User: How can a helical minibinder cover a site where exposed hydrophobic side chains sit among amides and acids, across helices, strands and a loop? The target is a bacterial DUF1330 domain-containing protein.

Target sequence: MKKCFIGAIAAMSLVFSAMGHAQEIQPRGYMIANYDIKDQAGFQKYMDAAGSLAPKYNGTVTVFNLNAIAVEGHPKSVMAIAEFPSLADAQRFYNSPEYTAAKKFRIASTEGSVILTEGFVPPKQ

Starting binder: MTMLEILKDLMELAKDNSILKFMFQAAYDLVKRAEKNGGSARDLYLVLAIRQNIKQYISKEGIDEAKYAKKLKKLKRKVREKLKEKQ

Modelled complex:
């Protein structure tokens, strides 16, 4: 009795989870970078290697500003943000073989920080 | 001429400037996402924001503004027309 009921619930849960996930609003994922370019030629190699990768993971660059306004503290000069449908998508992008190769140019040519984070849960439409 | 065709032309014009080409690629990707079923007006507003960032970069770096001006103006017009259709 419990095995059949649990089995039916598990099967319906798998289908419902797939359908529910498609219908549920989830927070977007973000890769947020703030860095200084130390080697222009190396950074150009990073731009060439990484420039078309985010869309393969359903990501889009929504900020790329070399002239971000420094208001407080000691921020670096470049602000870059890529937006993904979820944190998991941002993680898949960051850990992808293609980005792992490309990021070596960024790491070698810049100083700063890169984080992955979630946004807030959007209002239901 | 479509927004994507304009952006492809802009990327070709920028082929020797990887930073500028990257910014045009970002706008291209936003337009592609905006044109899918359920596409968002937000993405089109972001194209306008990136276009303005590109203009600032061109000016600050002393890049030939005339090389890009006509296509950047046409892109802005096409984005505005698409935004009106979504209202």
């Amino acid at each position: 009795m419990k095995k059949c009921f649990i089995g039916a619930i598990a099967a319906m849960s798998l289908v419902f989870s797939a359908m529910g996930h498609a219908q549920e609003i989830q927070p977007r994922g973000y890769m947020i970078a703030n860095y200084d370019i130390k080697d222009q030629a190396g950074f150009q190699k990073y731009m060439d290697a990484a420039g078309s990768l985010a869309p393969k993971y359903n990501g889009t660059v929504t900020v790329f500003n070399l002239n971000a306004i420094a208001v407080e503290g000691h921020p670096k000069s470049v602000m870059a943000i890529a937006e993904f449908p979820s944190l998991a998508d941002a993680q898949r992008f960051y850990n992808s073989p293609e980005y792992t190769a490309a990021k070596k140019f960024r790491i070698a040519s810049t100083e700063g920080s890169v984080i992955l984070t979630e946004g807030f849960v959007p209002p239901k439409q | 001429m479509t927004m994507l065709e304009i952006l492809k032309d802009l990327m070709e014009l920028a082929k020797d400037n990887s930073i500028l080409k990257f910014m045009f690629q970002a706008a291209y990707d936003l337009v592609k996402r905006a044109e899918k079923n359920g596409g968002s007006a937000r993405d089109l507003y972001l194209v306008l924001a990136i276009r303005q960032n590109i203009k600032q970069y061109i000016s600050k770096e002393g890049i030939d503004e005339a090389k890009y001006a006509k296509k950047l103006k046409k892109l802005k017009r096409k984005v505005r027309e698409k935004l009106k259709e979504k209202q």

Reply: It has to bury greasy surface while leaving polar groups with partners or water. Every structure and outcome here is a computed prediction, untested by experiment. Each trial is compared with the parent sequence, the best binder so far, and its substitutions carry forward only if it does better.

User: Binder I19 packs against target F43 and L66, while binder R33 hydrogen-bonds to target T60 and pairs with E83. Does I19W+R33N leave affinity intact?

Reply: No, predicted affinity drops sharply, and no reliable complex emerges. Tryptophan may be too bulky, and asparagine cannot form the salt bridge.

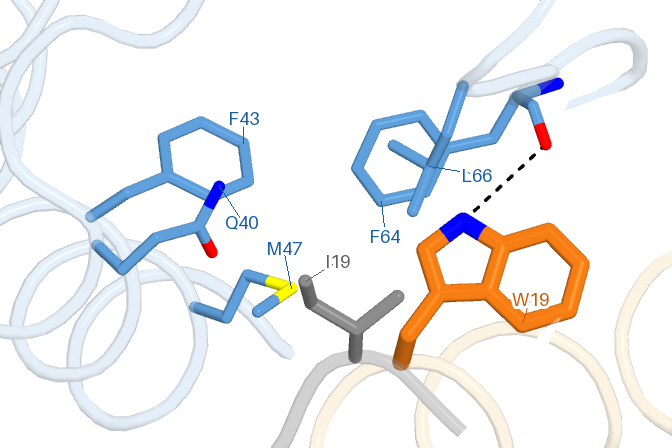
I19W near target F43 and L66, with the old side chain gray, the new one orange and target residues blue. Dashes in these pictures mark polar contacts in a single prediction; the text goes by what most predictions agree on, which may be fewer bonds.

User: Binder L30 rests on target T60, and binder K60 on target N67. With L30R+K60R, would binding remain the same?

Reply: No, it is predicted to decrease greatly, leaving the placement uncertain. Arginine at 30 may bring charge into a spot better filled by hydrocarbon.

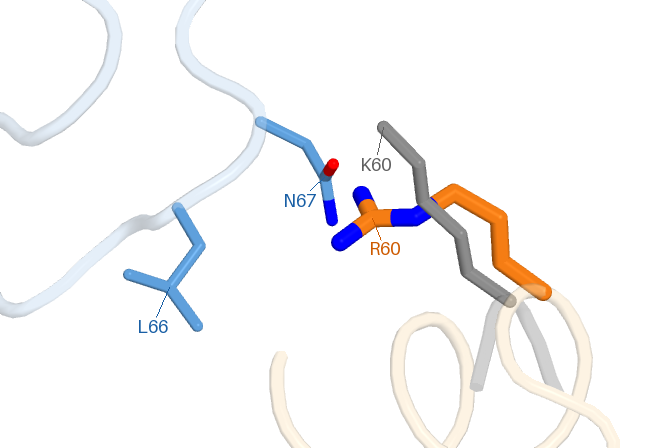
K60R, overlaid on the parent pose, near target L66 and N67.

User: Binder D29 lies against target P55, and binder K60 against N67. After D29W+K60Y, is binding more or less avid?

Reply: Less avid, the predictions suggest. W29 still meets P55, but Y60 only grazes N67, perhaps fitting it less well than flexible lysine.

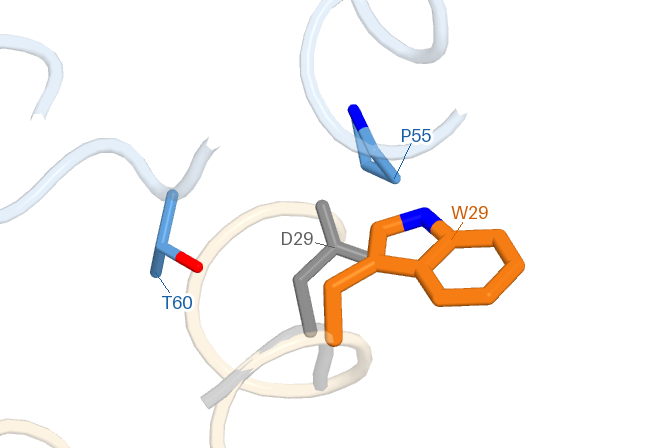
D29W near target P55 and T60.

User: Binder M23, R33 and L46 cover target F64, T60/E83 and T62, respectively. Would M23Q+R33V+L46K strengthen the grip?

Reply: No, the modelled grip weakens drastically, with no dependable pose. Two hydrophobic contacts turn polar and a salt bridge becomes impossible; any could matter.

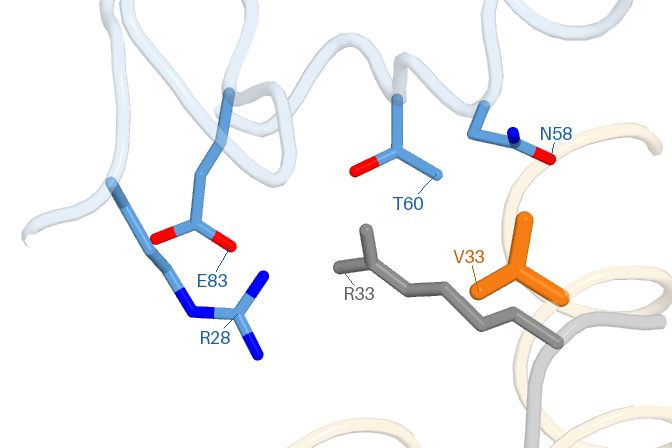
R33V near target T60 and E83.

User: Binder S18 touches target Q44 and hydrogen-bonds to D48; binder F22 contacts target M47, G51, V61 and F64. With S18G+F22G+R33S, which also replaces E83's partner, would binding suffer?

Reply: Yes, severely in the prediction, which settles on no clear arrangement. Glycines strip away contacts and probably loosen the binder's second helix.

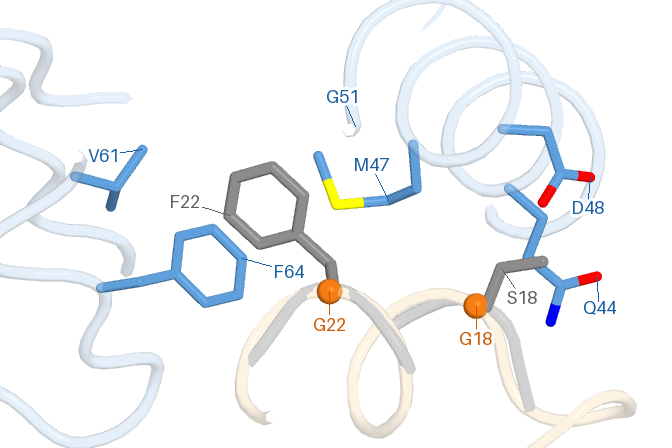
F22G and S18G, overlaid on the parent pose, near target M47, D48 and F64.

User: Binder L46 meets target T62, and binder K60 meets N67. Is L46R+K60Q a gain or a loss?

Reply: A predicted gain, and the new parent sequence. R46 still packs against T62, and Q60 hydrogen-bonds to N67, an amide pairing that may help. The gain comes despite binder I19 leaving target L66 and binder R42 losing its salt bridge to E83.

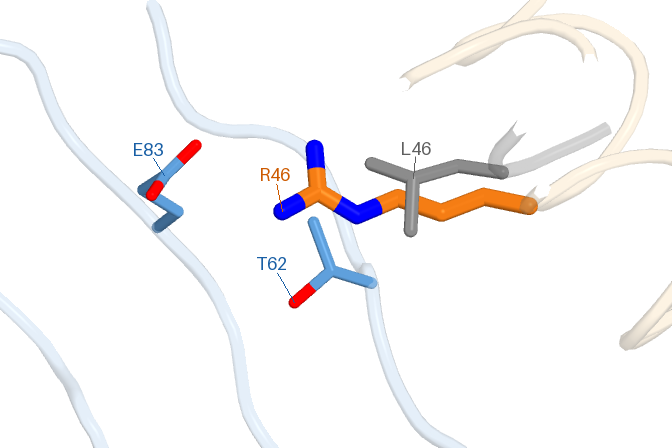
L46R near target T62 and E83.

User: Binder Q60 now has that bond to N67, while binder K86 makes no lasting target contact. Does Q60K+K86S leave affinity intact?

Reply: No, computed affinity drops. K60 touches N67 without the hydrogen bond, S86 stays off the target, and binder R46 gains a salt bridge to E83. The lost bond could matter, but so could the distant substitution.

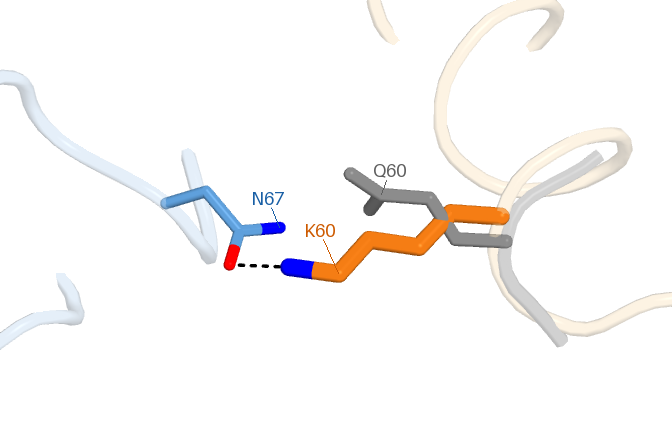
Q60K beside target N67.

User: Binder S18 contacts target Q44 and D48, while binder I50 and Q56 brush target V61 and N67. With S18A+I50V+Q56R, would binding remain the same?

Reply: No, a large decrease is expected. A18 keeps Q44 but cannot hydrogen-bond to D48, V50 loses contact, and R56 grazes target N65. Binder R46 again pairs with E83, apparently without making up for the losses.

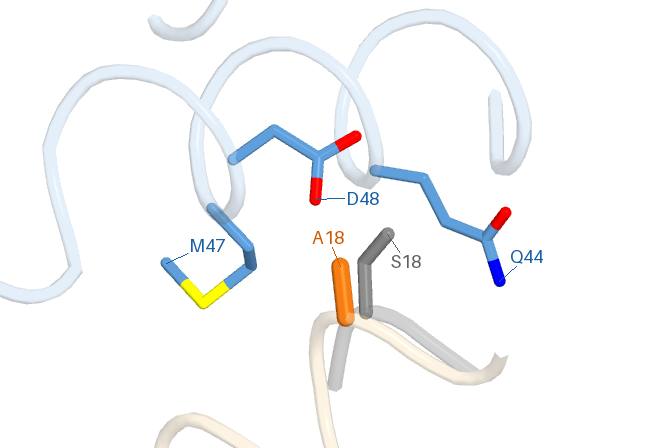
S18A near target Q44, M47 and D48.

User: Binder N17, in a loop, has no stable target contact, and binder Q60 bonds to N67. After N17D+Q60K, is binding more or less avid?

Reply: More avid, as modelled, so this becomes the parent sequence. D17 brushes target Q44, K60 rests on N67, and binder I19 and M23 both reach target L66, though D29 eases off P55. Since Q60K also appeared in a losing trial, N17D may be responsible, perhaps by stabilizing the start of the second helix.

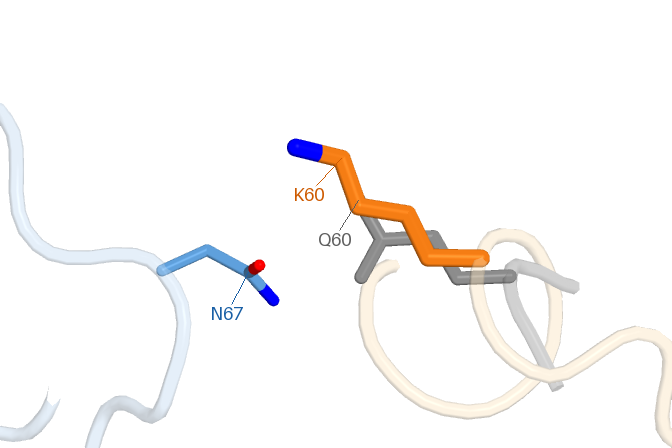
Q60K beside target N67.

User: Binder F22 covers target M47, G51 and F64, binder M23 covers F64 and L66, and binder D29 skims P55. Would F22H+M23N+D29V strengthen the grip?

Reply: No, the predicted grip is far weaker, with no trustworthy pose. Histidine and asparagine are probably too polar for this hydrophobic patch.

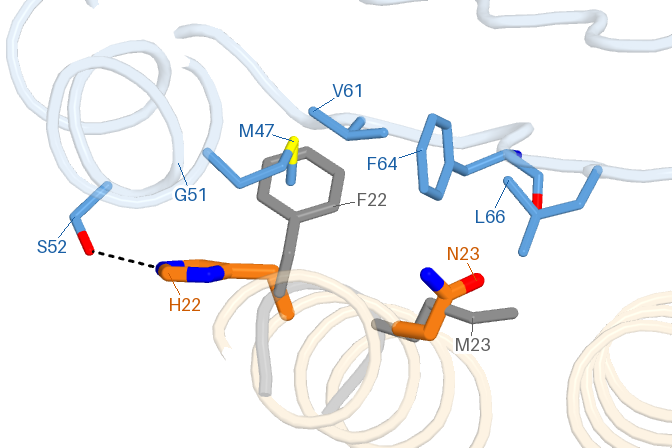
F22H and M23N near target M47, F64 and L66.

User: F22L+M23L+R46K keeps that pair hydrophobic and also changes the binder arginine on target T62. Would binding suffer?

Reply: Yes, heavily, and the predicted placement is again unreliable. Hydrophobicity alone may not suffice, since leucine lacks phenylalanine's flat face and methionine's reach, though R46K could contribute.

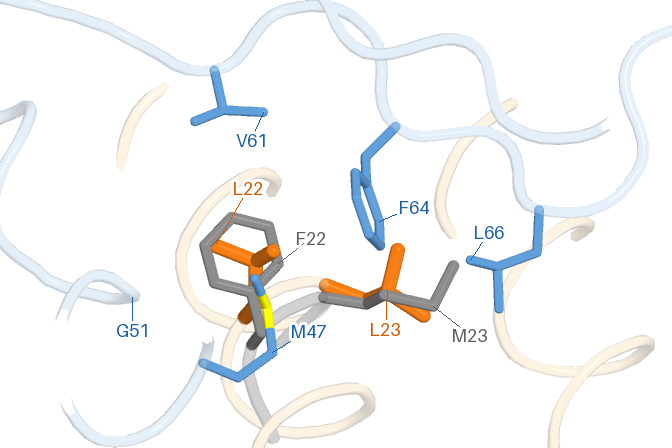
F22L and M23L near target M47, F64 and L66.

User: Binder D17 skims target Q44, M23 spans target F64 and L66, and Q56 touches target N67. Is D17N+M23T+Q56E a gain or a loss?

Reply: A large predicted loss. N17 still skims Q44, but T23 retains only F64, and binder E56 and K60 both lose N67. Threonine seems too short, and the hold on the target's loop thins.

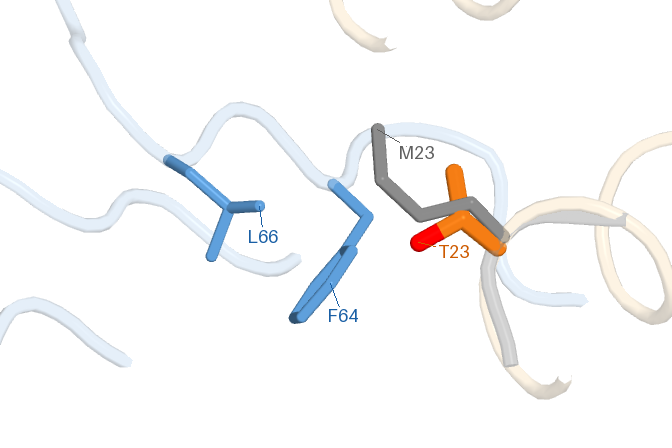
M23T near target F64 and L66.

User: Binder I19 contacts target F43, Q44 and L66, and binder D29 grazes P55. Binder R33 touches T60 and pairs with E83, close to target R28. Does I19A+D29K+R33E leave affinity intact?

Reply: No, modelled affinity falls steeply, without a credible complex. Alanine likely leaves a gap, and glutamate would face the like charge of E83.

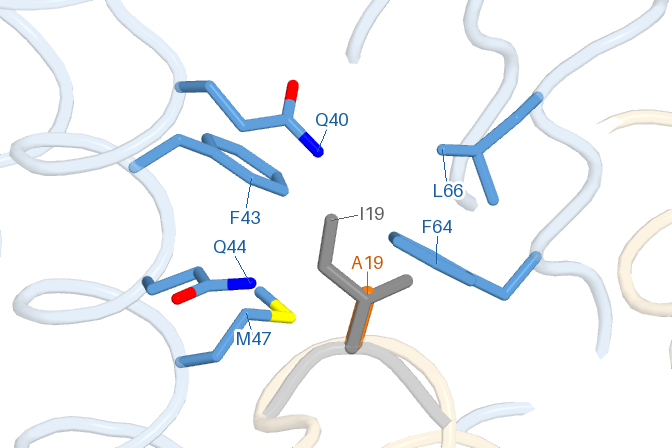
I19A, overlaid on the parent pose, near target F43, Q44 and L66.

User: Binder A26 sits against target V61, and binder K60 against N67. With A26R+K60M, would binding remain the same?

Reply: No, it is predicted to fall a long way, and no convincing pose appears. Where alanine already touches the strand, arginine probably has little room.

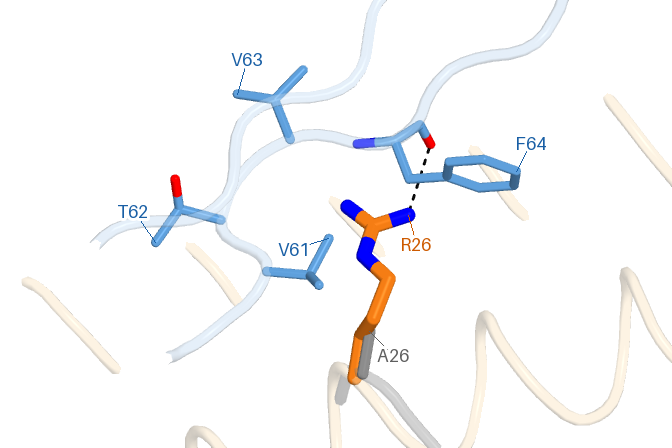
A26R near target V61 and F64.

User: Binder L30 and R33 share target T60, R33 pairs with E83, and binder R46 covers T62. After L30I+R33K+R46Q, is binding more or less avid?

Reply: Much less avid, by prediction. I30 keeps T60, but K33 loses T60 and E83 while staying near positively charged target R28, and Q46 hardly reaches T62. New hydrogen bonds from binder S18 and N53 apparently cannot compensate. Charge alone may not replace arginine's reach.

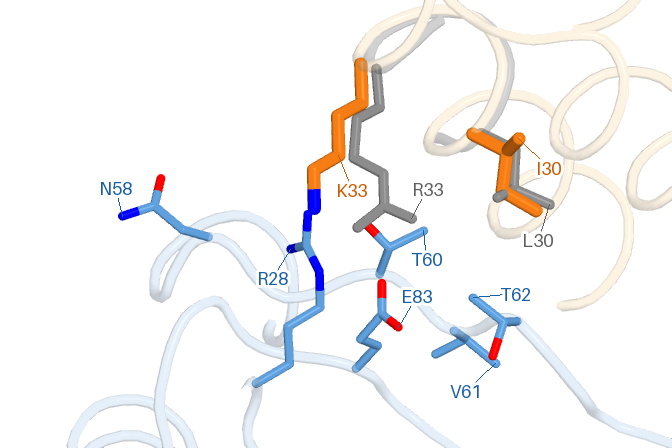
R33K and L30I near target R28, T60 and E83.

User: Binder S18 touches target Q44 and bonds to D48, and binder K60 lies on N67. Would S18T+K60L strengthen the grip?

Reply: No, the computed grip weakens greatly. T18 bonds to the Q44 backbone and merely packs against D48, while L60 scarcely meets N67. Threonine's methyl may redirect the hydroxyl, and leucine offers the amide no polar partner.

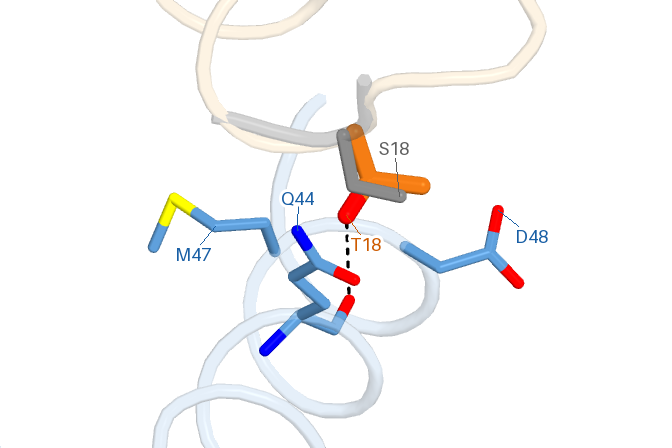
S18T near target Q44, M47 and D48.

User: Binder I19 contacts target F43, Q44 and L66, binder I50 grazes V61, and binder K55 has no persistent contact. With I19T+I50M+K55V, would binding suffer?

Reply: No, predicted binding improves, making this the parent sequence. T19 hydrogen-bonds to Q44 and packs against target M47 and L66, M50 reaches target F64, and V55 stays off the interface. Binder S18 and N53 add backbone-mediated hydrogen bonds to Q44 and F64. Threonine plausibly suits this partly polar edge and methionine extends the packing, but neither is tested alone.

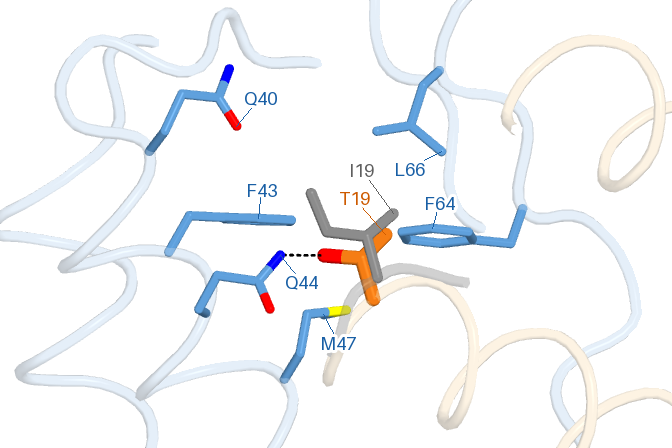
I19T near target Q44, M47 and L66.

User: Binder M23 covers target F64 and L66, A26 meets target V61, and R46 meets target T62. Is M23A+A26V+R46E a gain or a loss?

Reply: A heavy loss in the predictions. V26 touches V61 and F64, but A23 gives up L66 and E46 leaves the target. Binder T19 trades M47 and its Q44 bond for F43, and L30 loses T60, despite new hydrogen bonds from D17 and N53. The helix may be shifting around the redistributed bulk.

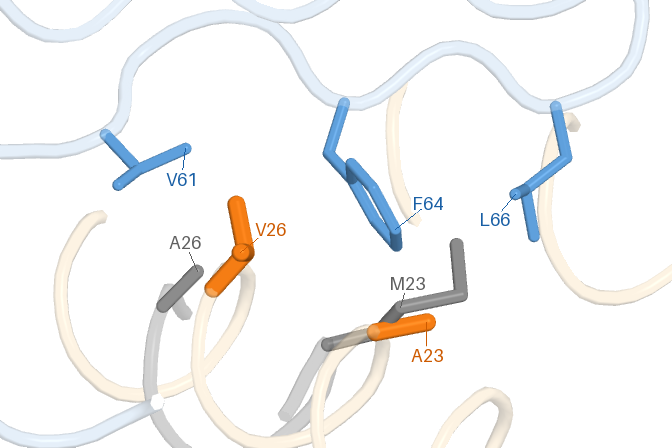
M23A and A26V near target V61, F64 and L66.

User: Which design is best overall, and what does this target want?

Reply: The best carries N17D+I19T+L46R+I50M+K55V, with lysine restored at 60. It is predicted to bind far better than the start, with a confidently modelled interface.

Final binder: MTMLEILKDLMELAKDDSTLKFMFQAAYDLVKRAEKNGGSARDLYRVLAMRQNIVQYISKEGIDEAKYAKKLKKLKRKVREKLKEKQ

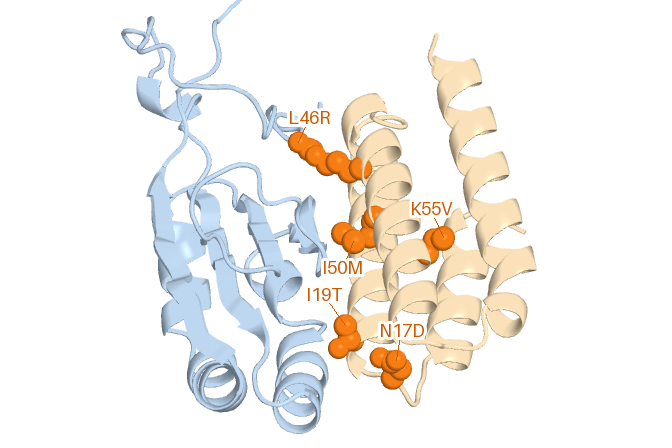
The final complex, with the target pale blue, the binder pale orange and side chains differing from the start as orange spheres.

Substitutions always come in groups, so single-position preferences are inferences. The predictions favor a hydrophobic center of binder F22, M23 and M50 around target F64, with the aromatic ring also covering M47, G51 and V61, and small binder A26 against V61.

Around it they favor polar partners. Binder S18 and T19 meet target Q44, with D17 just before the helix. Binder R33 pairs with target E83 and joins L30 on T60, while R46 lies on T62. Binder N53 bonds to the F64 backbone, Y57 covers target L66, and Q56 and a lysine or glutamine at 60 meet target N67.

They weigh against shortened or polar side chains at binder 22 and 23, added bulk at 26, very large or tiny residues at 19, hydrophobic residues at 60, and replacing S18 or either arginine at 33 and 46.